Student: How can an antibody grip a site that mixes acidic and basic side chains, exposed loop backbone and hydrophobic patches? The target is a CENP-V/GFA domain-containing protein from Mucorales.

Target: MSSTTPLKGSCLCGNVKLTLKGNPVKVMTCYCVHCQKSGSAPYQTNAIFPTDQIEIDDPQGFIKMYSVPKEEVNSGFEKQKYFCSNCGCPLFNRPMKHQGTKTVVKTGILDAPAGSGIPGSDVLKPAVEIFTKDRASYVAPIEGCAQFEKAA

Starting Fv, numbered sequentially along each chain: VH: QVQLVQSGAEVKKPGSSVKVSCKASGGTFSTSAISWVRQAPGQGLEYLGYINLNTFITRYNQKFKGRVTITADKSTSTAYMELSSLRSEDTAVYYCARVNLEERDGRAFAYWGQGTMVTVSS VL: DVVMTQSPLSLPVTLGQPASISCRSSQSVVHINGDNALYWFQQRPGQSPRRLIYKASDRASGVPDRFSGSGSGTDFTLKISRVEAEDVGVYYCMQFQDMPITFGQGTKLEIK

Structure prediction before any mutation:
């Protein structure tokens, strides 16, 4: 059966592009300090994919990685944060808890599907909010999402 | 000054594999990308794939269907392209090309290796 | 794959005269930011390719100003305002908006 069209994502400058095949394992909004700092925003919404379902187009070599050492990560495992070095756009993380087999895509980089009329950020909706203990007082909980003060 | 020096010419039999090296000097190896392109005699340019040297993320032209593998070794500042199950139509000059890290955008394919002739014949 | 079609494939030119090479893509090669993901290369006889133009219209460092690029979307043009003997070679357009990266067939520029 012909099924889902792959989702497309890109950095702000357009030089880095992603193709996401299949469905994410999980979509969640995270309020932890790392997510706030990484996106310079009150939260980030993350979609977890198997790494082999992601194709990355970066022929100009703009992707760089910043390593968060295991001592600074709640899971106790290194977290690799990937961003476009041309425009600064955060793209995805690879928590080394899974030895790189999972890629956590920042859903803010998703492109609006052609002809859909919705923004790219509306393509994958979160079902869960985590680290809500760090939510800014002016940000309301997302209706319908399960709420967790720390990790789920 | 960025320079790319490729390994020497190779003569191979059909069905075998070839591994071409591309040693980079000058510039920062770990923050660049290397692309591979080939050119059959008298023909145009054909893209094979790339590797990001900071992240080791690769992307291949599907035309080659798993026959191409691109790798890199940071300790020697060298990228490699391996093409397996060689056929006579794989006879070509194989080039590596690298970004210019001093350019803000449009920086890909700024520096090219000298090319490596791979001849596939019985 | 995005097909890049160059015209003409063979271009004999008198020294000092202008030359123009067309490149057409089978689909738009515009990035989400509005930039054209299109390069032009020159390959002199016996040499590796050399980048001339990026983003359809921006000259690479060290490229003489007699070379210019124009166009957007699917239709692009490389112009040489006054052809010199050193311009002999094959010229390629290339798109990288969609993987795999694809090249035009090449245009062989010769002095008549």
């Amino acid at each position: 059966m012909s099924s889902t069209t792959p989702l497309k994502g890109s950095c702000l400058c357009g030089n880095v592009k992603l193709t996401l095949k299949g469905n994410p394992v999980k979509v969640m909004t995270c309020y932890c300090v790392h997510c706030q700092k990484s996106g310079s925003a009150p939260y980030q919404t993350n979609a977890i994919f198997p790494t082999d379902q992601i194709e990355i187009d970066d022929p100009q070599g703009f992707i760089k990685m910043y390593s968060v050492p295991k001592e600074e990560v709640n899971s106790g495992f290194e977290k690799q944060k990937y961003f476009c070095s041309n425009c600064g756009c955060p793209l995805f993380n690879r928590p080394m808890k899974h030895q790189g087999t999972k890629t956590v895509v920042k859903t803010g980089i998703l492109d609006a599907p052609a002809g859909s009329g919705i923004p790219g950020s509306d393509v994958l909706k979160p079902a869960v909010e985590i680290f809500t203990k760090d939510r800014a007082s002016y940000v309301a909980p997302i209706e319908g999402c399960a709420q967790f003060e720390k990790a789920a | 000054q960025v320079q790319l020096v490729q390994s020497g010419a190779e003569v191979k039999k059909p069905g075998s594999s070839v591994k071409v090296s591309c040693k980079a000097s000058g510039g920062t190896f770990s923050t660049s990308a290397i692309s591979w392109v080939r050119q059959a005699p008298g023909q145009g340019l054909e893209y094979l794939g790339y590797i990001n040297l900071n992240t080791f993320i690769t992307r291949y032209n599907q035309k080659f269907k798993g026959r191409v593998t691109i790798t890199a070794d940071k300790s020697t500042s060298t990228a490699y392209m391996e093409l397996s199950s060689l056929r006579s139509e794989d006879t070509a000059v194989y080039y590596c090309a690298r970004v210019n890290l001093e350019e803000r955008d449009g920086r890909a394919f700024a520096y090219w290796g000298q090319g490596t002739m791979v001849t596939v014949s019985s | 794959d995005v097909v890049m079609t160059q015209s003409p494939l063979s271009l004999p030119v008198t020294l000092g005269q202008p030359a123009s090479i067309s490149c057409r893509s089978s689909q738009s090669v515009v990035h989400i930011n509005g930039d054209n993901a299109l390069y032009w290369f020159q390959q002199r006889p016996g040499q590796s390719p050399r980048r001339l133009i990026y983003k359809a219209s921006d000259r690479a460092s060290g490229v003489p100003d007699r070379f210019s690029g124009s166009g957007s979307g699917t239709d692009f043009t490389l112009k040489i305002s006054r052809v010199e003997a050193e311009d002999v070679g094959v010229y390629y357009c290339m798109q990288f908006q969609d993987m795999p990266i694809t090249f035009g067939q090449g245009t062989k520029l010769e002095i008549k």

Tutor: It has to match shape and charge while replacing the hydrogen bonds that water makes there. All structures and outcomes here are computed and would need confirming by experiment.

Student: Heavy-chain R107 hydrogen-bonds to target Q60 and G61 and rests on F62; light-chain I101 touches target P59. Characterise the effect of heavy-chain R107T with light-chain I101L.

Tutor: Neutral: predicted binding is about the same, so neither is kept. Threonine retains only the backbone bond to Q60, and leucine still meets P59. Heavy-chain L101 takes over F62, perhaps compensating.

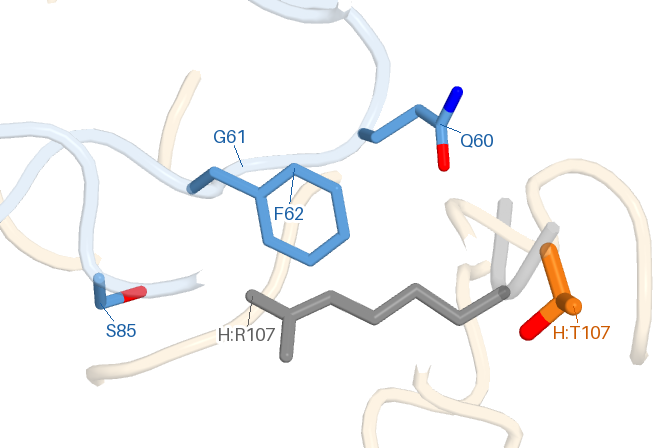
Heavy-chain R107T, with the old side chain gray, the new orange, and target Q60, G61 and F62 blue. Here and below, any dashes link polar atoms that lie close in one sampled model; a bond that most other predictions lack is treated as absent in the text.

Student: Heavy-chain S32, in CDR-H1, has no steady contact. Would S32G bind any differently?

Tutor: Yes, far more strongly in the prediction, making it the best design so far. Glycine only grazes target Q60 and G61, so the gain may come from extra room or backbone freedom.

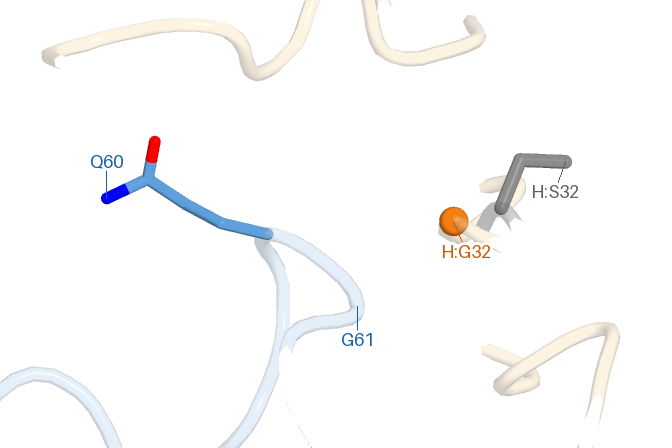
Heavy-chain S32G beside target Q60 and G61.

Student: Heavy-chain Y50 hydrogen-bonds to the target backbone at I56 and D58 and lies against P59; heavy-chain R104 grazes target F62 and N86. Can I order Y50H with R104T without losing binding?

Tutor: No, predicted binding drops sharply, and no reliable pose emerges. Histidine may be too short for those bonds, though either substitution could be responsible.

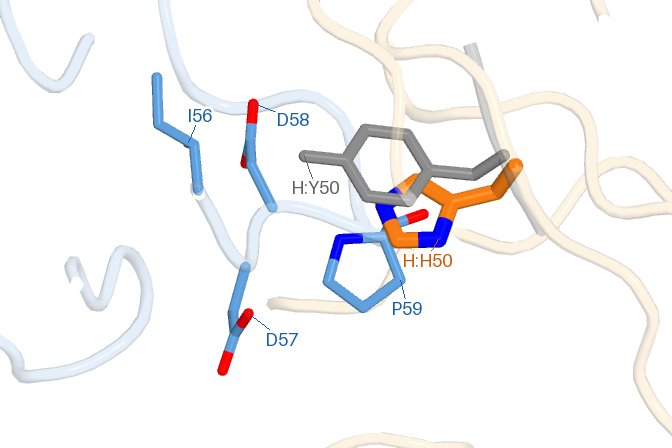
Heavy-chain Y50H, overlaid on the earlier pose, with target I56 to P59.

Student: Suppose heavy-chain Y50F comes with light-chain Y39V, whose tyrosine brushes target Q60. What happens?

Tutor: Expected binding weakens greatly, with no dependable placement. Phenylalanine lacks the hydroxyl that bonds to the target backbone, a plausible but unisolated cause.

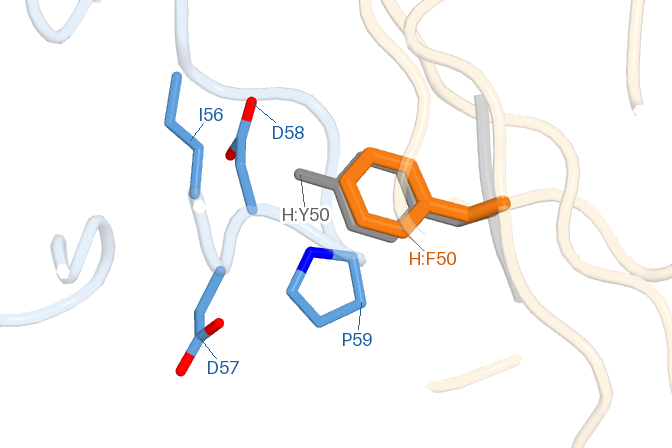
Heavy-chain Y50F, overlaid on the earlier pose, with target I56 to P59.

Student: The backbone of heavy-chain G106 bonds to target Q60. Briefly, how does G106R change binding, together with light-chain I101H at the target P59 contact?

Tutor: The pair severely erodes predicted binding and leaves the pose uncertain. Arginine might crowd the loop, or polar histidine might suit the proline poorly.

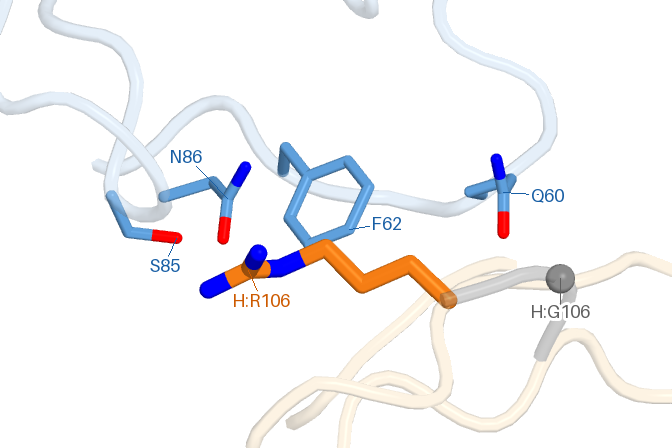
Heavy-chain G106R, overlaid on the earlier pose, with target Q60, F62, S85 and N86.

Student: Characterise heavy-chain G32K, where glycine skims target Q60 and G61.

Tutor: Very unfavourable: modelled binding suffers, and no convincing complex forms. There is probably too little room for lysine.

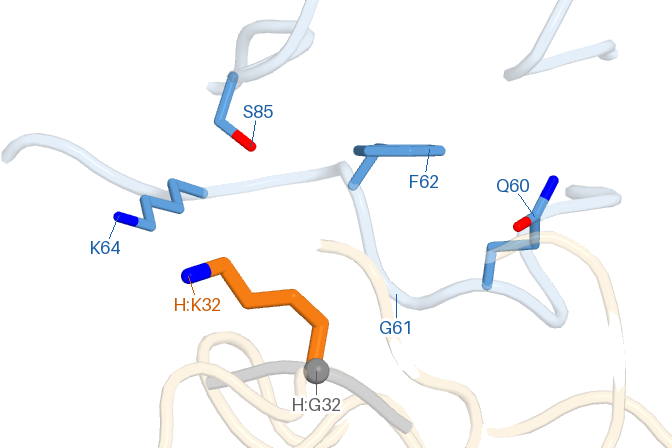
Heavy-chain G32K, overlaid on the earlier pose, with target Q60, G61, F62 and K64.

Student: Heavy-chain A108 touches target Q60, and the backbone of light-chain Q97 bonds to target K17. Would A108P with Q97N bind differently?

Tutor: Yes, far more weakly, by prediction. The pose shifts: proline has no lasting contact, asparagine merely brushes target G61, and heavy-chain R107 leaves target F62. Proline's rigidity may distort CDR-H3, though asparagine could contribute.

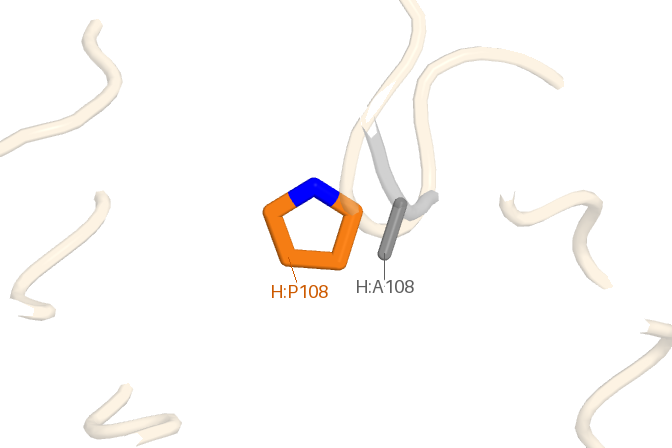
Heavy-chain A108P, with the old binder overlaid on the new pose and no target residue near enough to draw.

Student: Can I safely order heavy-chain G32N, again beside target Q60 and G61?

Tutor: No, computed binding falls steeply. Asparagine finds no stable contact. With serine and lysine also trailing glycine, this position seems to prefer no side chain.

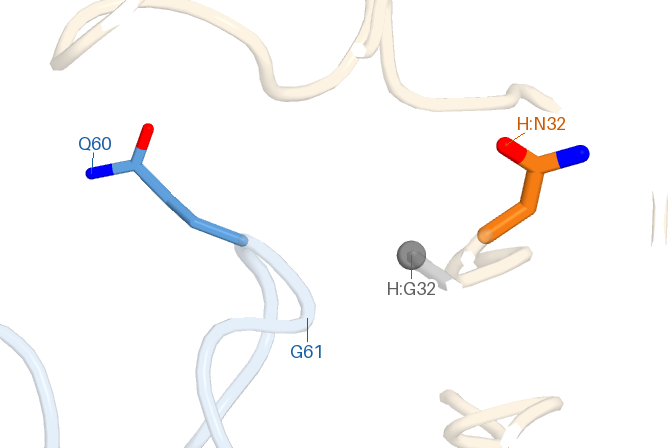
Heavy-chain G32N beside target Q60 and G61.

Student: Heavy-chain I57, in CDR-H2, sits against target strand residues I56 and Y82. Suppose I57W is introduced?

Tutor: Predicted binding weakens greatly. Tryptophan additionally reaches target I63, F92 and R94, and new hydrogen bonds appear elsewhere. However, heavy-chain Y50 loses its bond to target I56, and heavy-chain T55 and R59 lose packing on target K64 and E55. The bulky ring may gain contacts by displacing its neighbours.

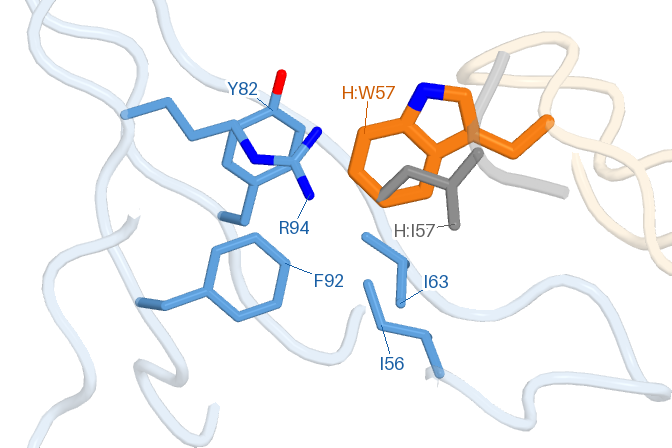
Heavy-chain I57W among target I56, I63, Y82, F92 and R94.

Student: Heavy-chain T31 touches target K64, and heavy-chain R59 forms salt bridges with target E55 and D57. What does T31D with R59V do?

Tutor: It erodes expected binding. Aspartate pairs with K64, but valine only grazes target I56. Losing two salt bridges probably outweighs gaining one.

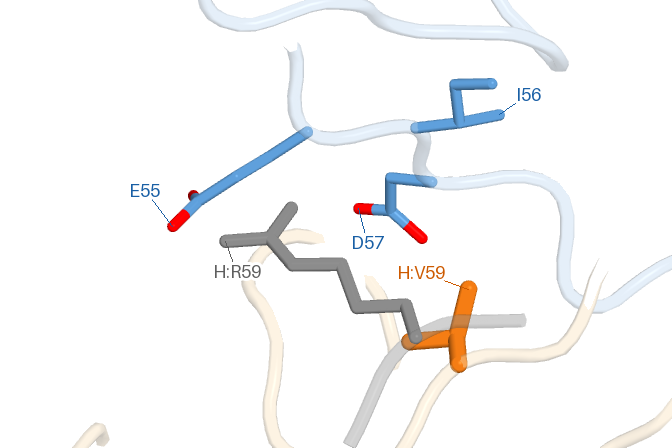
Heavy-chain R59V beside target E55, I56 and D57.

Student: Heavy-chain S35 lightly touches target P59. Characterise S35M combined with heavy-chain Y50F, at the backbone-bonding tyrosine.

Tutor: Strongly unfavourable for predicted binding, with no trustworthy pose. Every candidate lacking that hydroxyl fares badly, though each carries a second substitution; here methionine might crowd P59.

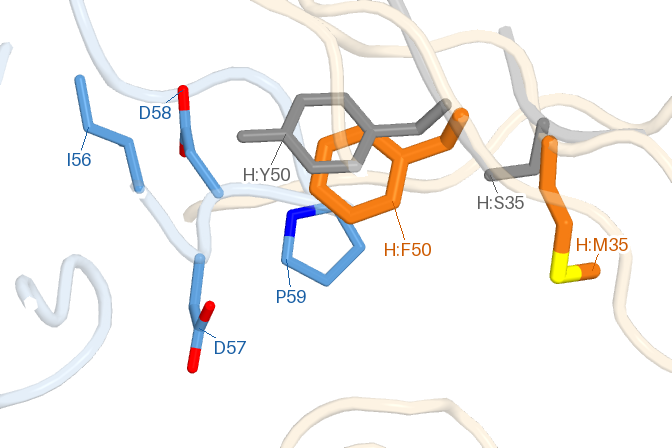
Heavy-chain Y50F and S35M, overlaid on the earlier pose, with target I56 to P59.

Student: Heavy-chain N52 hydrogen-bonds to target D58 and the I63 backbone. Would N52W bind differently?

Tutor: Yes, modelled binding is far weaker, and the placement is unresolved. Tryptophan probably cannot reproduce the small amide's two bonds in that space.

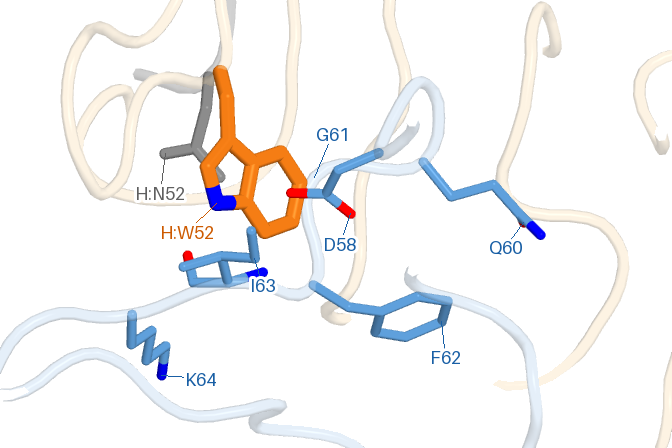
Heavy-chain N52W, overlaid on the earlier pose, with target D58 and Q60 to K64.

Student: Can I order heavy-chain I57V, at the contact with target I56 and Y82, without worry?

Tutor: No, predicted binding drops greatly, with no reliable pose to explain why one carbon matters so much. Given tryptophan's result, the fit may be exacting.

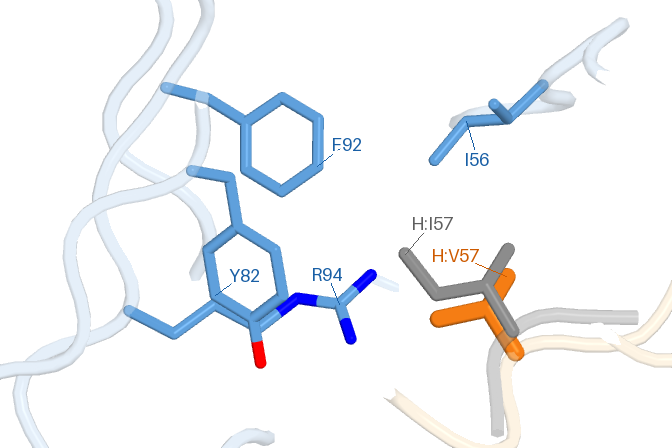
Heavy-chain I57V, overlaid on the earlier pose, with target I56, Y82, F92 and R94.

Student: Suppose heavy-chain T31E and R59K replace the threonine on target K64 and the arginine bridging target E55 and D57?

Tutor: Predicted binding improves, and both join G32 in the heavy chain of the best design so far. Glutamate pairs with K64, lysine keeps both bridges, and heavy-chain D105 gains a hydrogen bond to target N15. Adding a charge pair without sacrificing others likely helps.

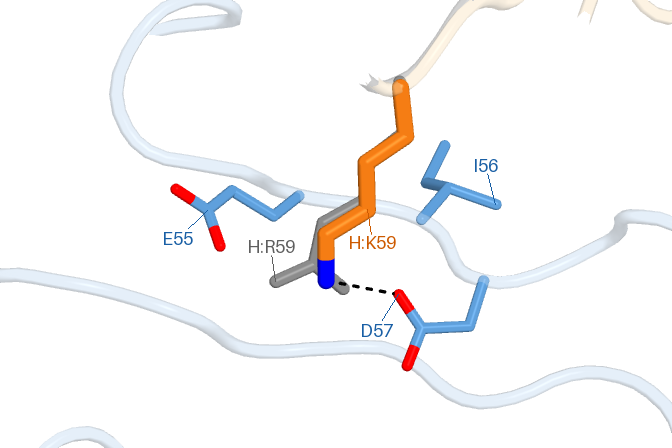
Heavy-chain R59K beside target E55, I56 and D57.

Student: Light-chain F96 rests on target Q60. Explain the effect of F96S with heavy-chain I57K, at the target I56 and Y82 patch.

Tutor: It erodes computed binding. Lysine sits near target R94, probably repelled, and serine barely reaches target K17. A salt bridge to target E55 and bonds to the I56 and C13 backbones also disappear. Either substitution may contribute.

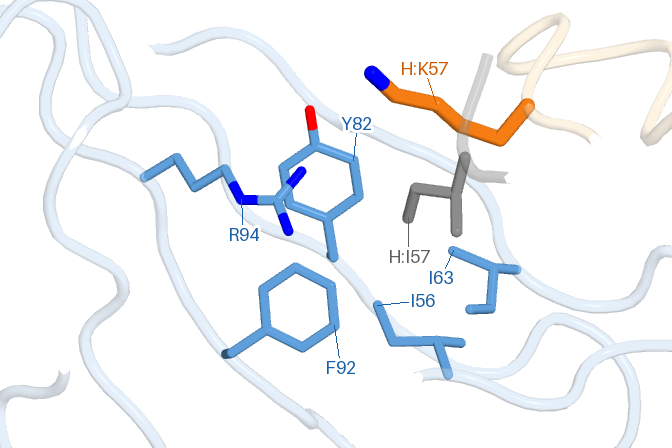
Heavy-chain I57K among target I56, I63, Y82, F92 and R94.

Student: Heavy-chain A108 now only grazes target P59 and Q60, while light-chain Q97 has its backbone bond to target K17. Characterise A108L with Q97E.

Tutor: Favourable: predicted binding improves, so both are kept. Leucine packs against P59 and Q60, and glutamate adds a salt bridge to K17. Together these seem to outweigh the loss of three CDR-H3 hydrogen bonds to target N15 and Q60.

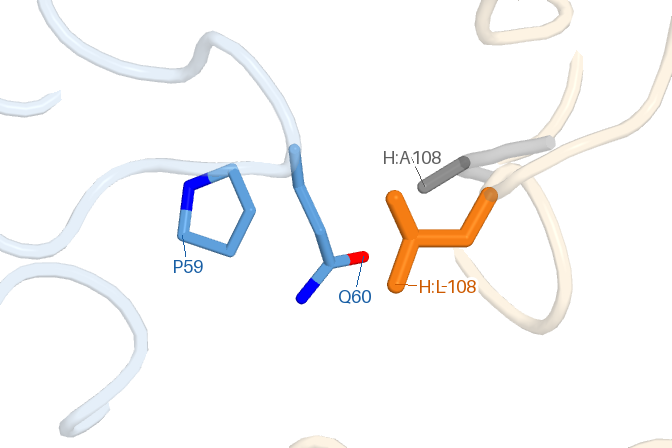
Heavy-chain A108L beside target P59 and Q60.

Student: Light-chain F96 now just brushes target Q60. Would F96V bind differently?

Tutor: No, predicted binding is essentially unchanged, and phenylalanine stays. Valine makes no persistent contact, suggesting the ring contributes little in this design.

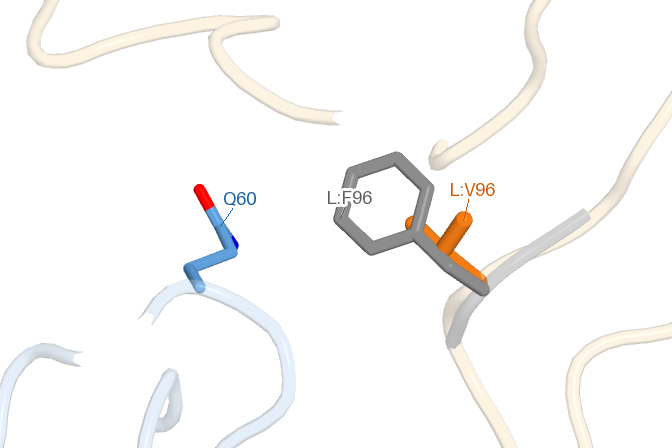
Light-chain F96V near target Q60.

Student: Which design is best overall?

Tutor: The one carrying heavy-chain T31E, S32G, R59K and A108L with light-chain Q97E, predicted to bind far better than the start.

Its sequence: VH: QVQLVQSGAEVKKPGSSVKVSCKASGGTFSEGAISWVRQAPGQGLEYLGYINLNTFITKYNQKFKGRVTITADKSTSTAYMELSSLRSEDTAVYYCARVNLEERDGRLFAYWGQGTMVTVSS VL: DVVMTQSPLSLPVTLGQPASISCRSSQSVVHINGDNALYWFQQRPGQSPRRLIYKASDRASGVPDRFSGSGSGTDFTLKISRVEAEDVGVYYCMQFEDMPITFGQGTKLEIK

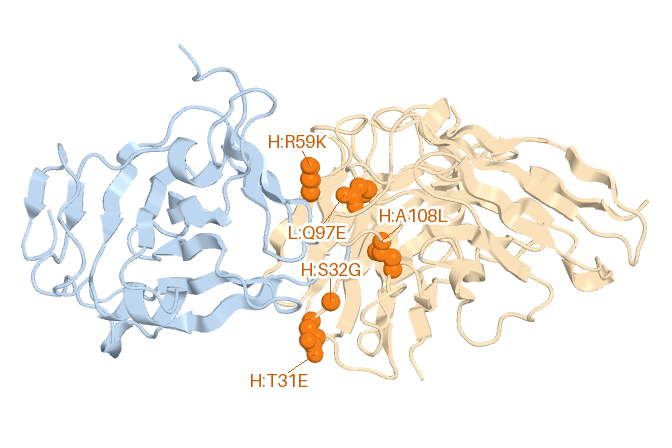
The final complex, target pale blue and binder pale orange, with side chains that differ from the start as orange spheres.

Student: So what does this target want from a binder?

Tutor: The predictions favour a close fit around target I56 to I63. In the heavy chain, that means Y50 and N52 for hydrogen bonds, isoleucine at 57 for the hydrophobic patch, and glycine at 32.

They also favour complementary charges: heavy-chain E31 facing target K64, heavy-chain K59 facing target E55 and D57, and light-chain E97 facing target K17, with heavy-chain L108 covering target P59 and Q60. These arrive in pairs, so their individual shares are unknown.

They argue against a side chain at heavy-chain 32, bulk at 52, resizing or charging 57 and, less certainly, removing the hydroxyl at 50 or the positive charge at 59.